Q: What is the target, and where does the binder sit?

A: It is CCR4-NOT transcription complex subunit 9. The site is largely helical, with hydrophobic side chains among polar and charged ones. All structures and binding outcomes here are computed, not measured.

Q: Here is the target sequence: METGSELSKTVAIFIVQKILLDETGLTYICHTYERFYAVGTVLSNMVNQLVETQAVRLLKHVVRCYLRLSDNLRAREALRACLPEPLRDQTFGSLLKGDMVTKRCLTTLLNNLNE

And the starting 79-residue minibinder: SRNERFARRTRELVERAPTASPREIKVLHLQVLDLLREEGARNPAVRELIEVAMDFARSPAAERARREFMREIRAYLNQ

The two are predicted to dock like this:
Amino acid sequence: METGSELSKTVAIFIVQKILLDETGLTYICHTYERFYAVGTVLSNMVNQLVETQAVRLLKHVVRCYLRLSDNLRAREALRACLPEPLRDQTFGSLLKGDMVTKRCLTTLLNNLNE
Amino acid sequence: SRNERFARRTRELVERAPTASPREIKVLHLQVLDLLREEGARNPAVRELIEVAMDFARSPAAERARREFMREIRAYLNQ
């Protein structure tokens, strides 16, 4: 695996995940459609890339970012419409068997969106 | 290697955060994000995420978060 490219991506999404986990950060990202859309577009592109790459470490962060976004009511409504299908349809099921925490996060995300 | 250089440069910045003033911590945070932007320039998805992080880090909303983020980046790079 290319160490430079993957480390940089991992650190970057880790930073965005930490911004979203902060209550002020979540509010900031979700306050305008432009910021939410930018983050959502990046996450969606990463999910589509993950179908091919199967990079568990990136999937872990992407799922946690989506779960955190679903804590904001406007973002949750948008995610009901636009969450990438690979997160809904078992595409990552085998990959997640080895990562129970991330699997639980994904299940919680899907439950949040189905209420 | 580029990865070792990135990690070394980032580590040098985050090691200064525990003693940094509020003004310095903002500068250090933005410098770390700028290094990350340099390393991620070839991946558009990473670049977009970094730009969102830069906007947040410049805003007053990030005031309490800056020191914590530097601490967490340091911890991530060490393990």

How are mutants judged?

A: Each carries substitutions in the best binder so far, the reference, and is compared with it.

Q: Binder Gly40, in helix 2, has no steady target contact. Could p.Gly40Tyr boost binding?

A: No, predicted binding stays level, so the reference stands. The tyrosine lies against target Ser8 and Lys9, hydrogen-bonding to the serine and the lysine's backbone. These contacts don't explain the lack of gain.

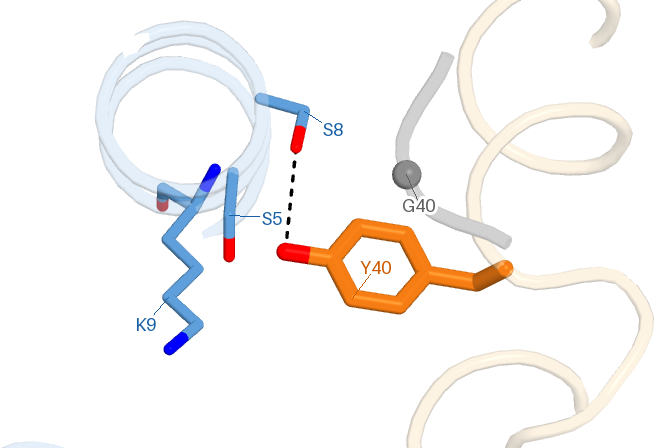
p.Gly40Tyr near target Ser5, Ser8 and Lys9, with the old residue gray, the new orange and the target's blue. Here and below, any dashes link polar atoms that lie close in one sampled model; the description keeps to bonds found in a majority of the models.

Q: In binder helix 3, Glu48 grazes target Ala38 and Ile50 has no lasting contact. Do p.Glu48Asp and p.Ile50Val disrupt association?

A: No, modelled association is about the same, and neither is kept. Their contacts are unchanged, though binder Leu36 loses target Val11. Both positions seem peripheral enough to tolerate shortening.

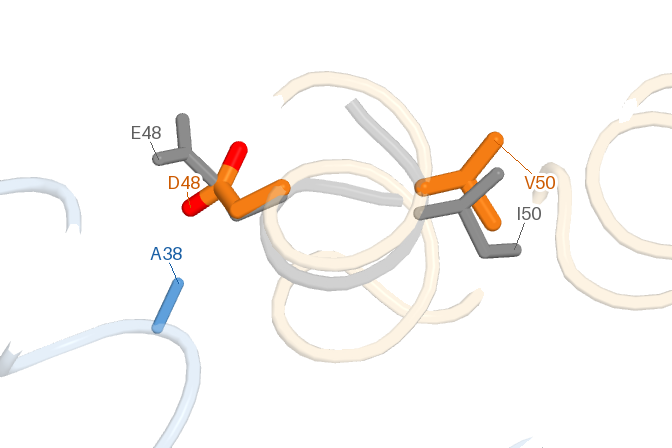
p.Glu48Asp and p.Ile50Val with target Ala38, the old binder overlaid on the new pose.

Q: Binder Ala53, in helix 3, just reaches target Ile15 and Ile19. Verdict on p.Ala53Leu?

A: Highly beneficial in the prediction, making this the reference. Leucine rests against target Val16, probably filling hydrophobic space that alanine leaves empty.

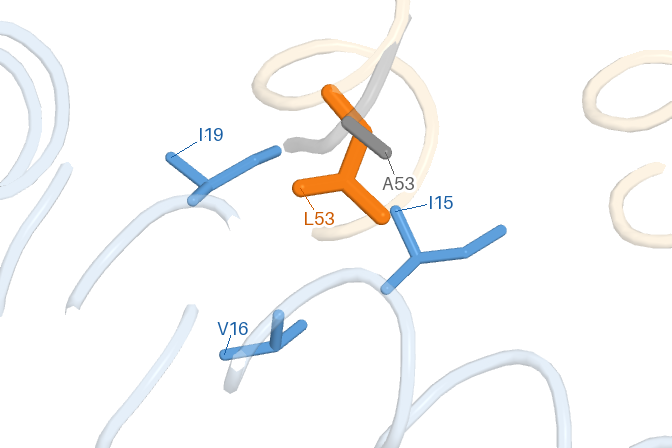
p.Ala53Leu with target Ile15, Val16 and Ile19.

Q: In binder helix 1, Asn3 hydrogen-bonds to target Ser5 and the Glu6 backbone, while Phe6 touches target Leu7, Ser8 and Val11. In helix 4, Tyr76 meets target Thr10, Val11 and Arg57, hydrogen-bonding to the arginine. Would you keep p.Asn3Glu, p.Phe6Tyr and p.Tyr76Ser?

A: Drop them; predicted binding suffers greatly. Binder Glu3 and Tyr6 touch only target Leu7, and the serine skims target Phe14. Lost hydrogen bonds and aromatic packing may both matter.

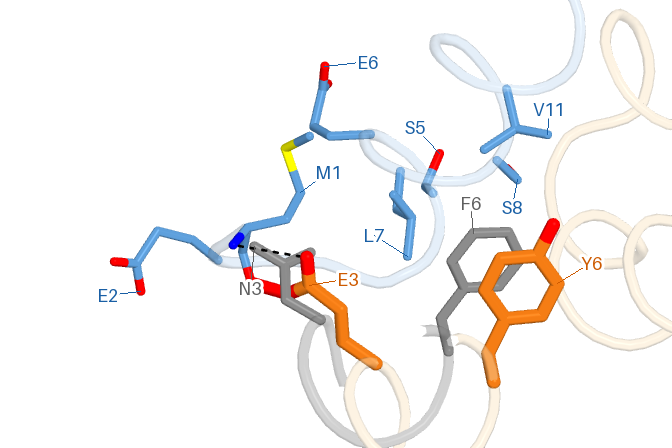
p.Phe6Tyr and p.Asn3Glu near target Ser5, Glu6, Leu7, Ser8 and Val11.

Q: In binder helix 3, Val52 contacts target Arg35, and Phe56 covers target Ile19, Gly25 and Tyr28. Is the mutant with p.Val52Leu and p.Phe56Ile worse than the reference?

A: Yes, it is predicted to be far worse. No reliable bound arrangement emerges, so contacts cannot say why.

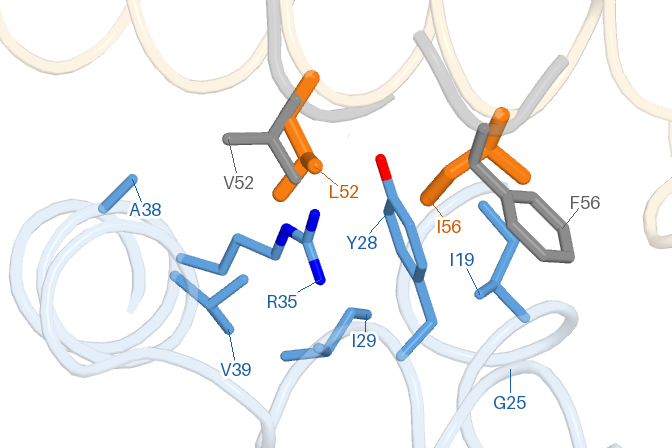
p.Phe56Ile and p.Val52Leu near target Ile19, Gly25, Tyr28 and Arg35.

Q: Binder Glu39, in helix 2, leans on target Ser8. Could p.Glu39His strengthen binding?

A: No, it is expected to reduce binding. Histidine only brushes target Gly4, while binder Glu48 and Tyr76 lose their packing with target Ala38 and Arg57, respectively. Flexible glutamate may fit this polar spot better than a ring.

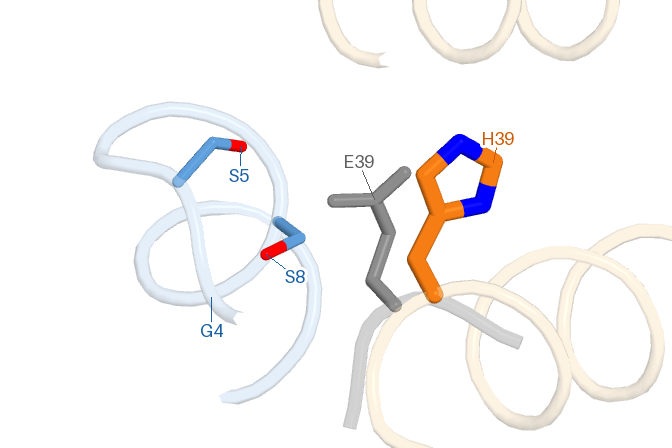
p.Glu39His with target Gly4, Ser5 and Ser8.

Q: Binder Asp55, in helix 3, grazes target Tyr28. In helix 4, Glu72 touches target Phe14 and forms a salt bridge with target Lys18. Do p.Asp55Val and p.Glu72Trp disrupt association?

A: Yes, severely, according to the prediction. Valine meets target Tyr28 and tryptophan meets target Phe14, Lys18 and His61, but the salt bridge disappears and packing around target Ile15 and Ile19 is reshuffled. Losing the charge pair is a plausible cause, though it isn't isolated.

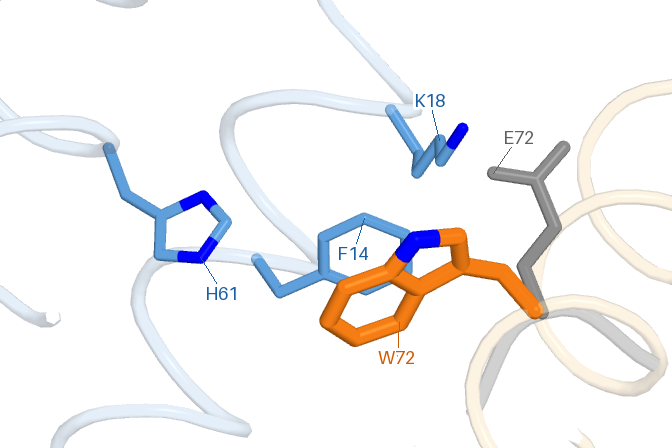
p.Glu72Trp with target Phe14, Lys18 and His61.

Q: Binder Glu39 touches target Ser8, binder loop residue Asn43 skims target Met1, and binder Leu53 meets target Val16. Verdict on p.Glu39His, p.Asn43Arg and p.Leu53Tyr?

A: Detrimental, as modelled. The binder shifts, with tyrosine against target Ile15, Lys18 and Ile19, histidine grazing target Gly4 and Ser8, and arginine lacking a steady partner. The histidine is unfavorable alone, so tyrosine's share is unclear.

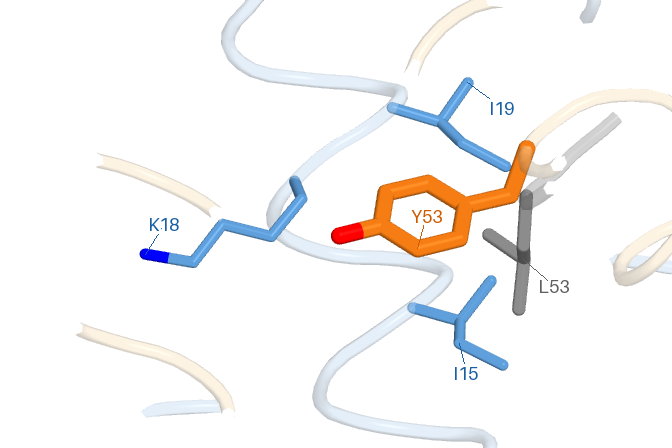
p.Leu53Tyr with target Ile15, Lys18 and Ile19, the old binder overlaid on the new pose.

Q: Binder Ala7, in helix 1, brushes target Leu7; Leu36, in helix 2, sits on target Ser8, Val11 and Ala12; binder Glu48 meets target Ala38. Keep or drop p.Ala7Phe, p.Leu36Lys and p.Glu48Ile?

A: Drop them; computed binding suffers badly, with no dependable placement. Burying lysine's charge in a largely hydrophobic patch is one possible cause.

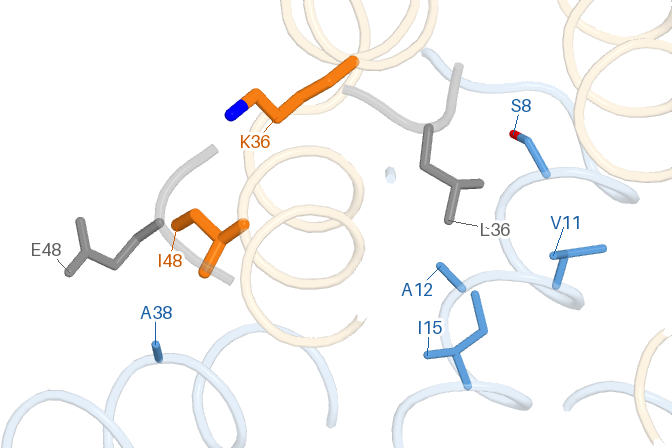
p.Leu36Lys and p.Glu48Ile overlaid on the reference pose, near target Ser8, Val11, Ala12 and Ala38.

Q: In binder helix 3, Ala45 touches target Thr41, and Phe56 covers target Ile19, Gly25 and Tyr28. Is binding worse with p.Ala45Ile and p.Phe56Leu?

A: No, it is predicted to be far better, and this becomes the reference. Isoleucine reaches target Val42 and Asn45, and leucine meets target Tyr28 and Ile29. Binder Val46 gains target Lys9, and binder Leu53 gains target Ala12 and Ile15. Together, the aliphatic pair may seat helix 3 more snugly.

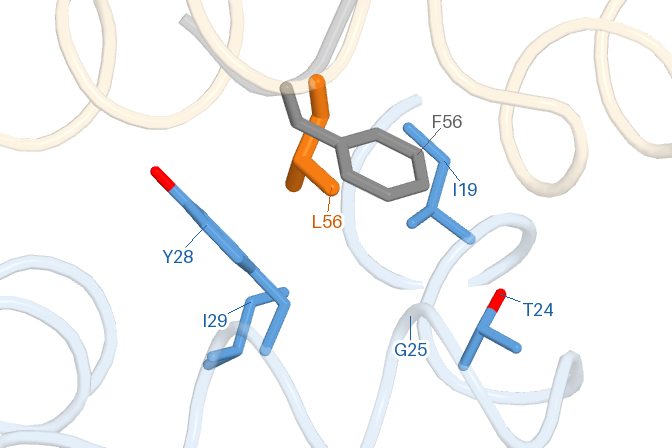
p.Phe56Leu near target Ile19, Gly25, Tyr28 and Ile29.

Q: Binder Leu56 now touches target Tyr28 and Ile29. Could p.Leu56Phe boost binding?

A: No, predicted binding falls sharply. The ring covers target Ile19, Thr24, Gly25 and Tyr28, but binder Val46, Leu53 and Ala61 lose target Lys9, Ala12 and Asp22, respectively. In this setting, leucine seems to let other residues settle closer.

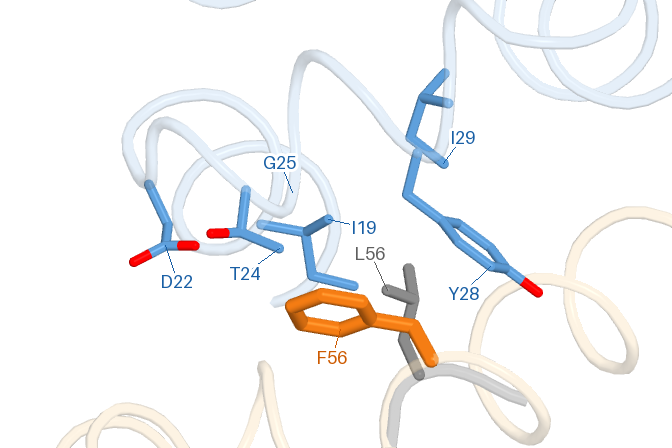
p.Leu56Phe near target Ile19, Asp22, Tyr28 and Ile29.

Q: Binder Gly40 has no steady partner, binder Glu48 grazes target Ala38, and binder Leu56 meets target Tyr28 and Ile29. Do p.Gly40Tyr, p.Glu48Ala and p.Leu56Phe disrupt association?

A: Yes, modelled association is heavily disrupted. Tyrosine hydrogen-bonds to target Ser8 and the Lys9 backbone, alanine skims target Ala38, and phenylalanine sits as in the previous mutant. The same losses recur elsewhere, apparently outweighing any gains.

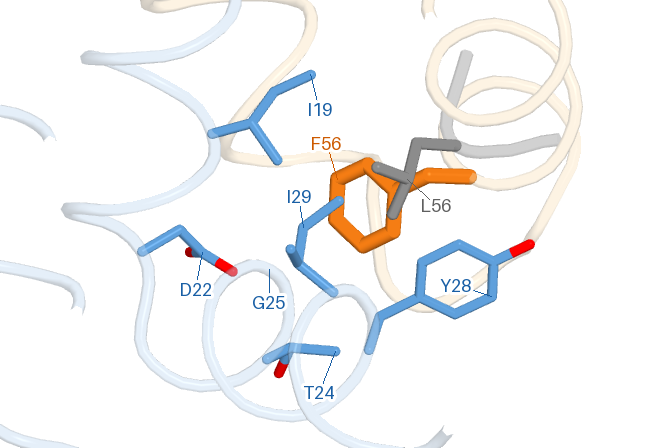
p.Leu56Phe near target Ile19, Thr24, Gly25 and Tyr28.

Q: Binder Glu39 touches target Ser8, and Glu68, in helix 4, forms a salt bridge with target Lys18. Verdict on p.Glu39Met and p.Glu68Ser?

A: Strongly detrimental in the prediction, which finds no trustworthy binding position. Removing acidic side chains near polar partners may be responsible, but there are no contacts to confirm it.

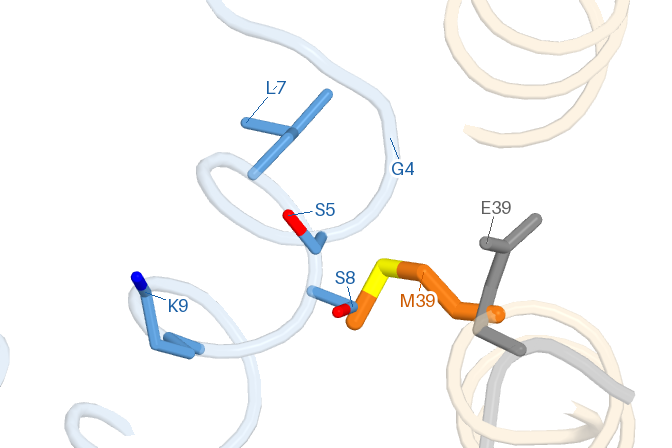
p.Glu39Met overlaid on the reference pose, near target Gly4, Ser5, Ser8 and Lys9.

Q: Binder Ile45 meets target Val42 and Asn45. In binder helix 4, Glu68 pairs with target Lys18, and Phe69 covers target Ile15, Lys18 and Ile19. Would you keep p.Ile45Ala, p.Glu68Asp and p.Phe69Ala?

A: Drop them; expected binding suffers. Binder Ala45 touches target Thr41, aspartate meets target Lys18 without a salt bridge, and binder Ala69 retains only target Ile15 and Lys18. Shorter reach may explain it, though no single substitution can be blamed.

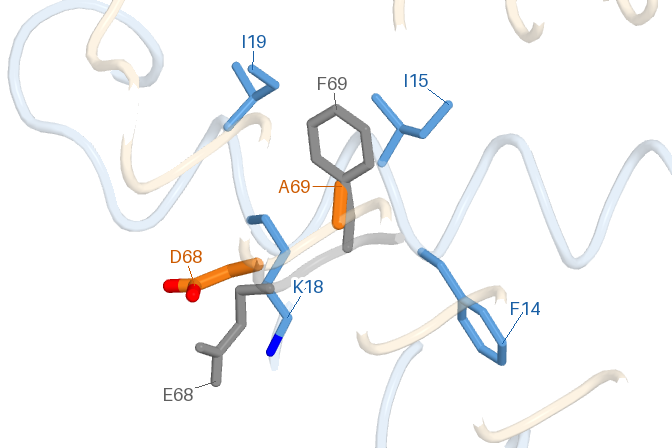
p.Phe69Ala and p.Glu68Asp with target Phe14, Ile15, Lys18 and Ile19.

Q: Binder Gly40 still lacks a steady contact. Is p.Gly40Tyr alone worse than the current reference?

A: Yes, it is computed to be far worse, with no convincing bound arrangement. The same substitution is neutral in the starting binder, so room for the ring probably depends on the surrounding interface.

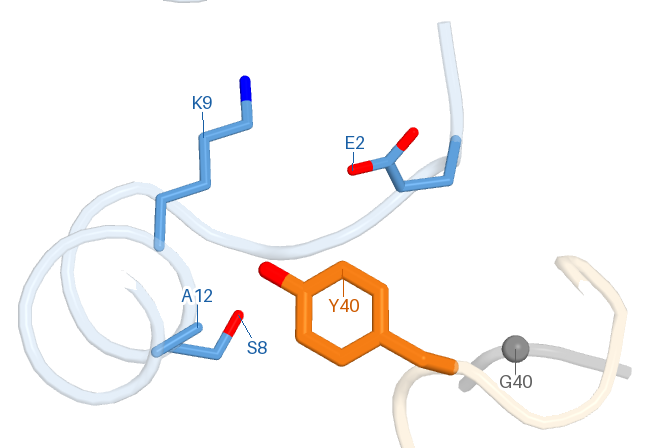
p.Gly40Tyr with target Glu2, Ser8, Lys9 and Ala12.

Q: Binder Gly40 is unpartnered, binder Leu56 touches target Tyr28 and Ile29, and binder Phe69 covers target Ile15, Lys18 and Ile19. Could p.Gly40Tyr, p.Leu56Phe and p.Phe69Ala boost binding?

A: Yes, predicted binding improves, making this the reference. Tyrosine hydrogen-bonds to target Ser8 and the Lys9 backbone, phenylalanine covers target Ile19, Thr24, Gly25 and Tyr28, and alanine touches target Ile15 and Lys18. Binder His29 and Leu33 gain target Ile15, and the binder's Val52 backbone hydrogen-bonds to target Tyr28, although the losses seen with p.Leu56Phe return. Each new ring alone harms the previous reference, so shrinking binder residue 69 may let the interface accommodate both.

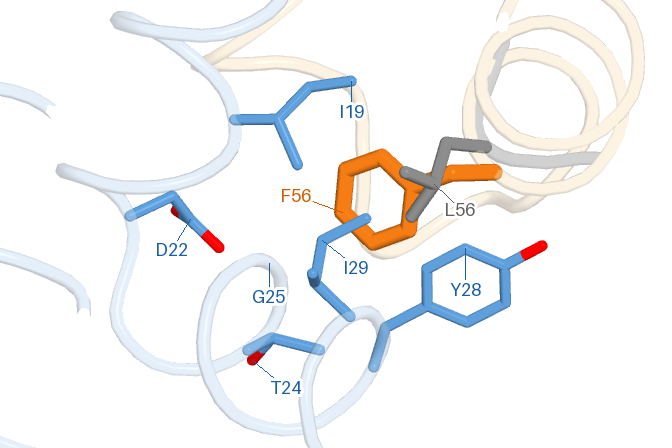
p.Leu56Phe with target Ile19, Asp22, Thr24, Gly25, Tyr28 and Ile29.

Q: Which design ranks best overall?

A: The one carrying p.Gly40Tyr, p.Ala45Ile, p.Ala53Leu and p.Phe69Ala. It is predicted to bind far better than the start, with a confidently modelled interface.

Its sequence: SRNERFARRTRELVERAPTASPREIKVLHLQVLDLLREEYARNPIVRELIEVLMDFARSPAAERARREAMREIRAYLNQ

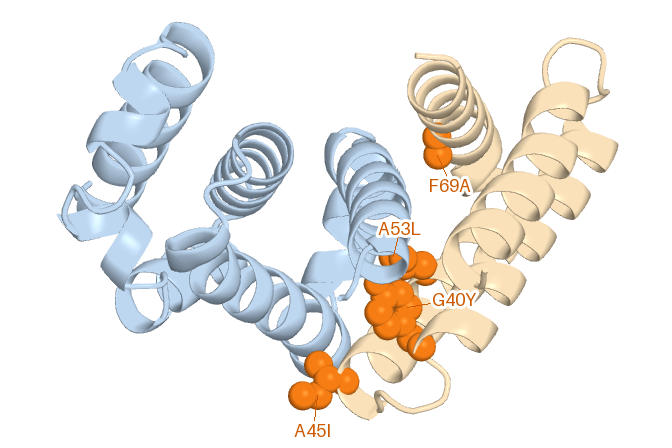
The final complex, target pale blue and binder pale orange, with side chains that differ from the start as orange spheres.

Q: What does this target want from a binder?

A: The predictions favor a hydrophobic center, with binder Leu36, Leu49, Leu53 and Ile73 covering target Val11, Ile15, Val16 and Ile19. Leucine at binder position 53 has direct support from a single substitution. Around that center they favor binder aromatics Phe6 and Tyr76, binder Glu39, and binder Glu68 and Glu72 beside target Lys18, though of these only Glu39 is changed alone.

Other binder positions work as sets: alongside Ile45, either Gly40, Leu56 and Phe69 or, better, Tyr40, Phe56 and Ala69. The predictions argue against rings at all three of those positions, charge in the hydrophobic center, and trading away salt bridges for bulk.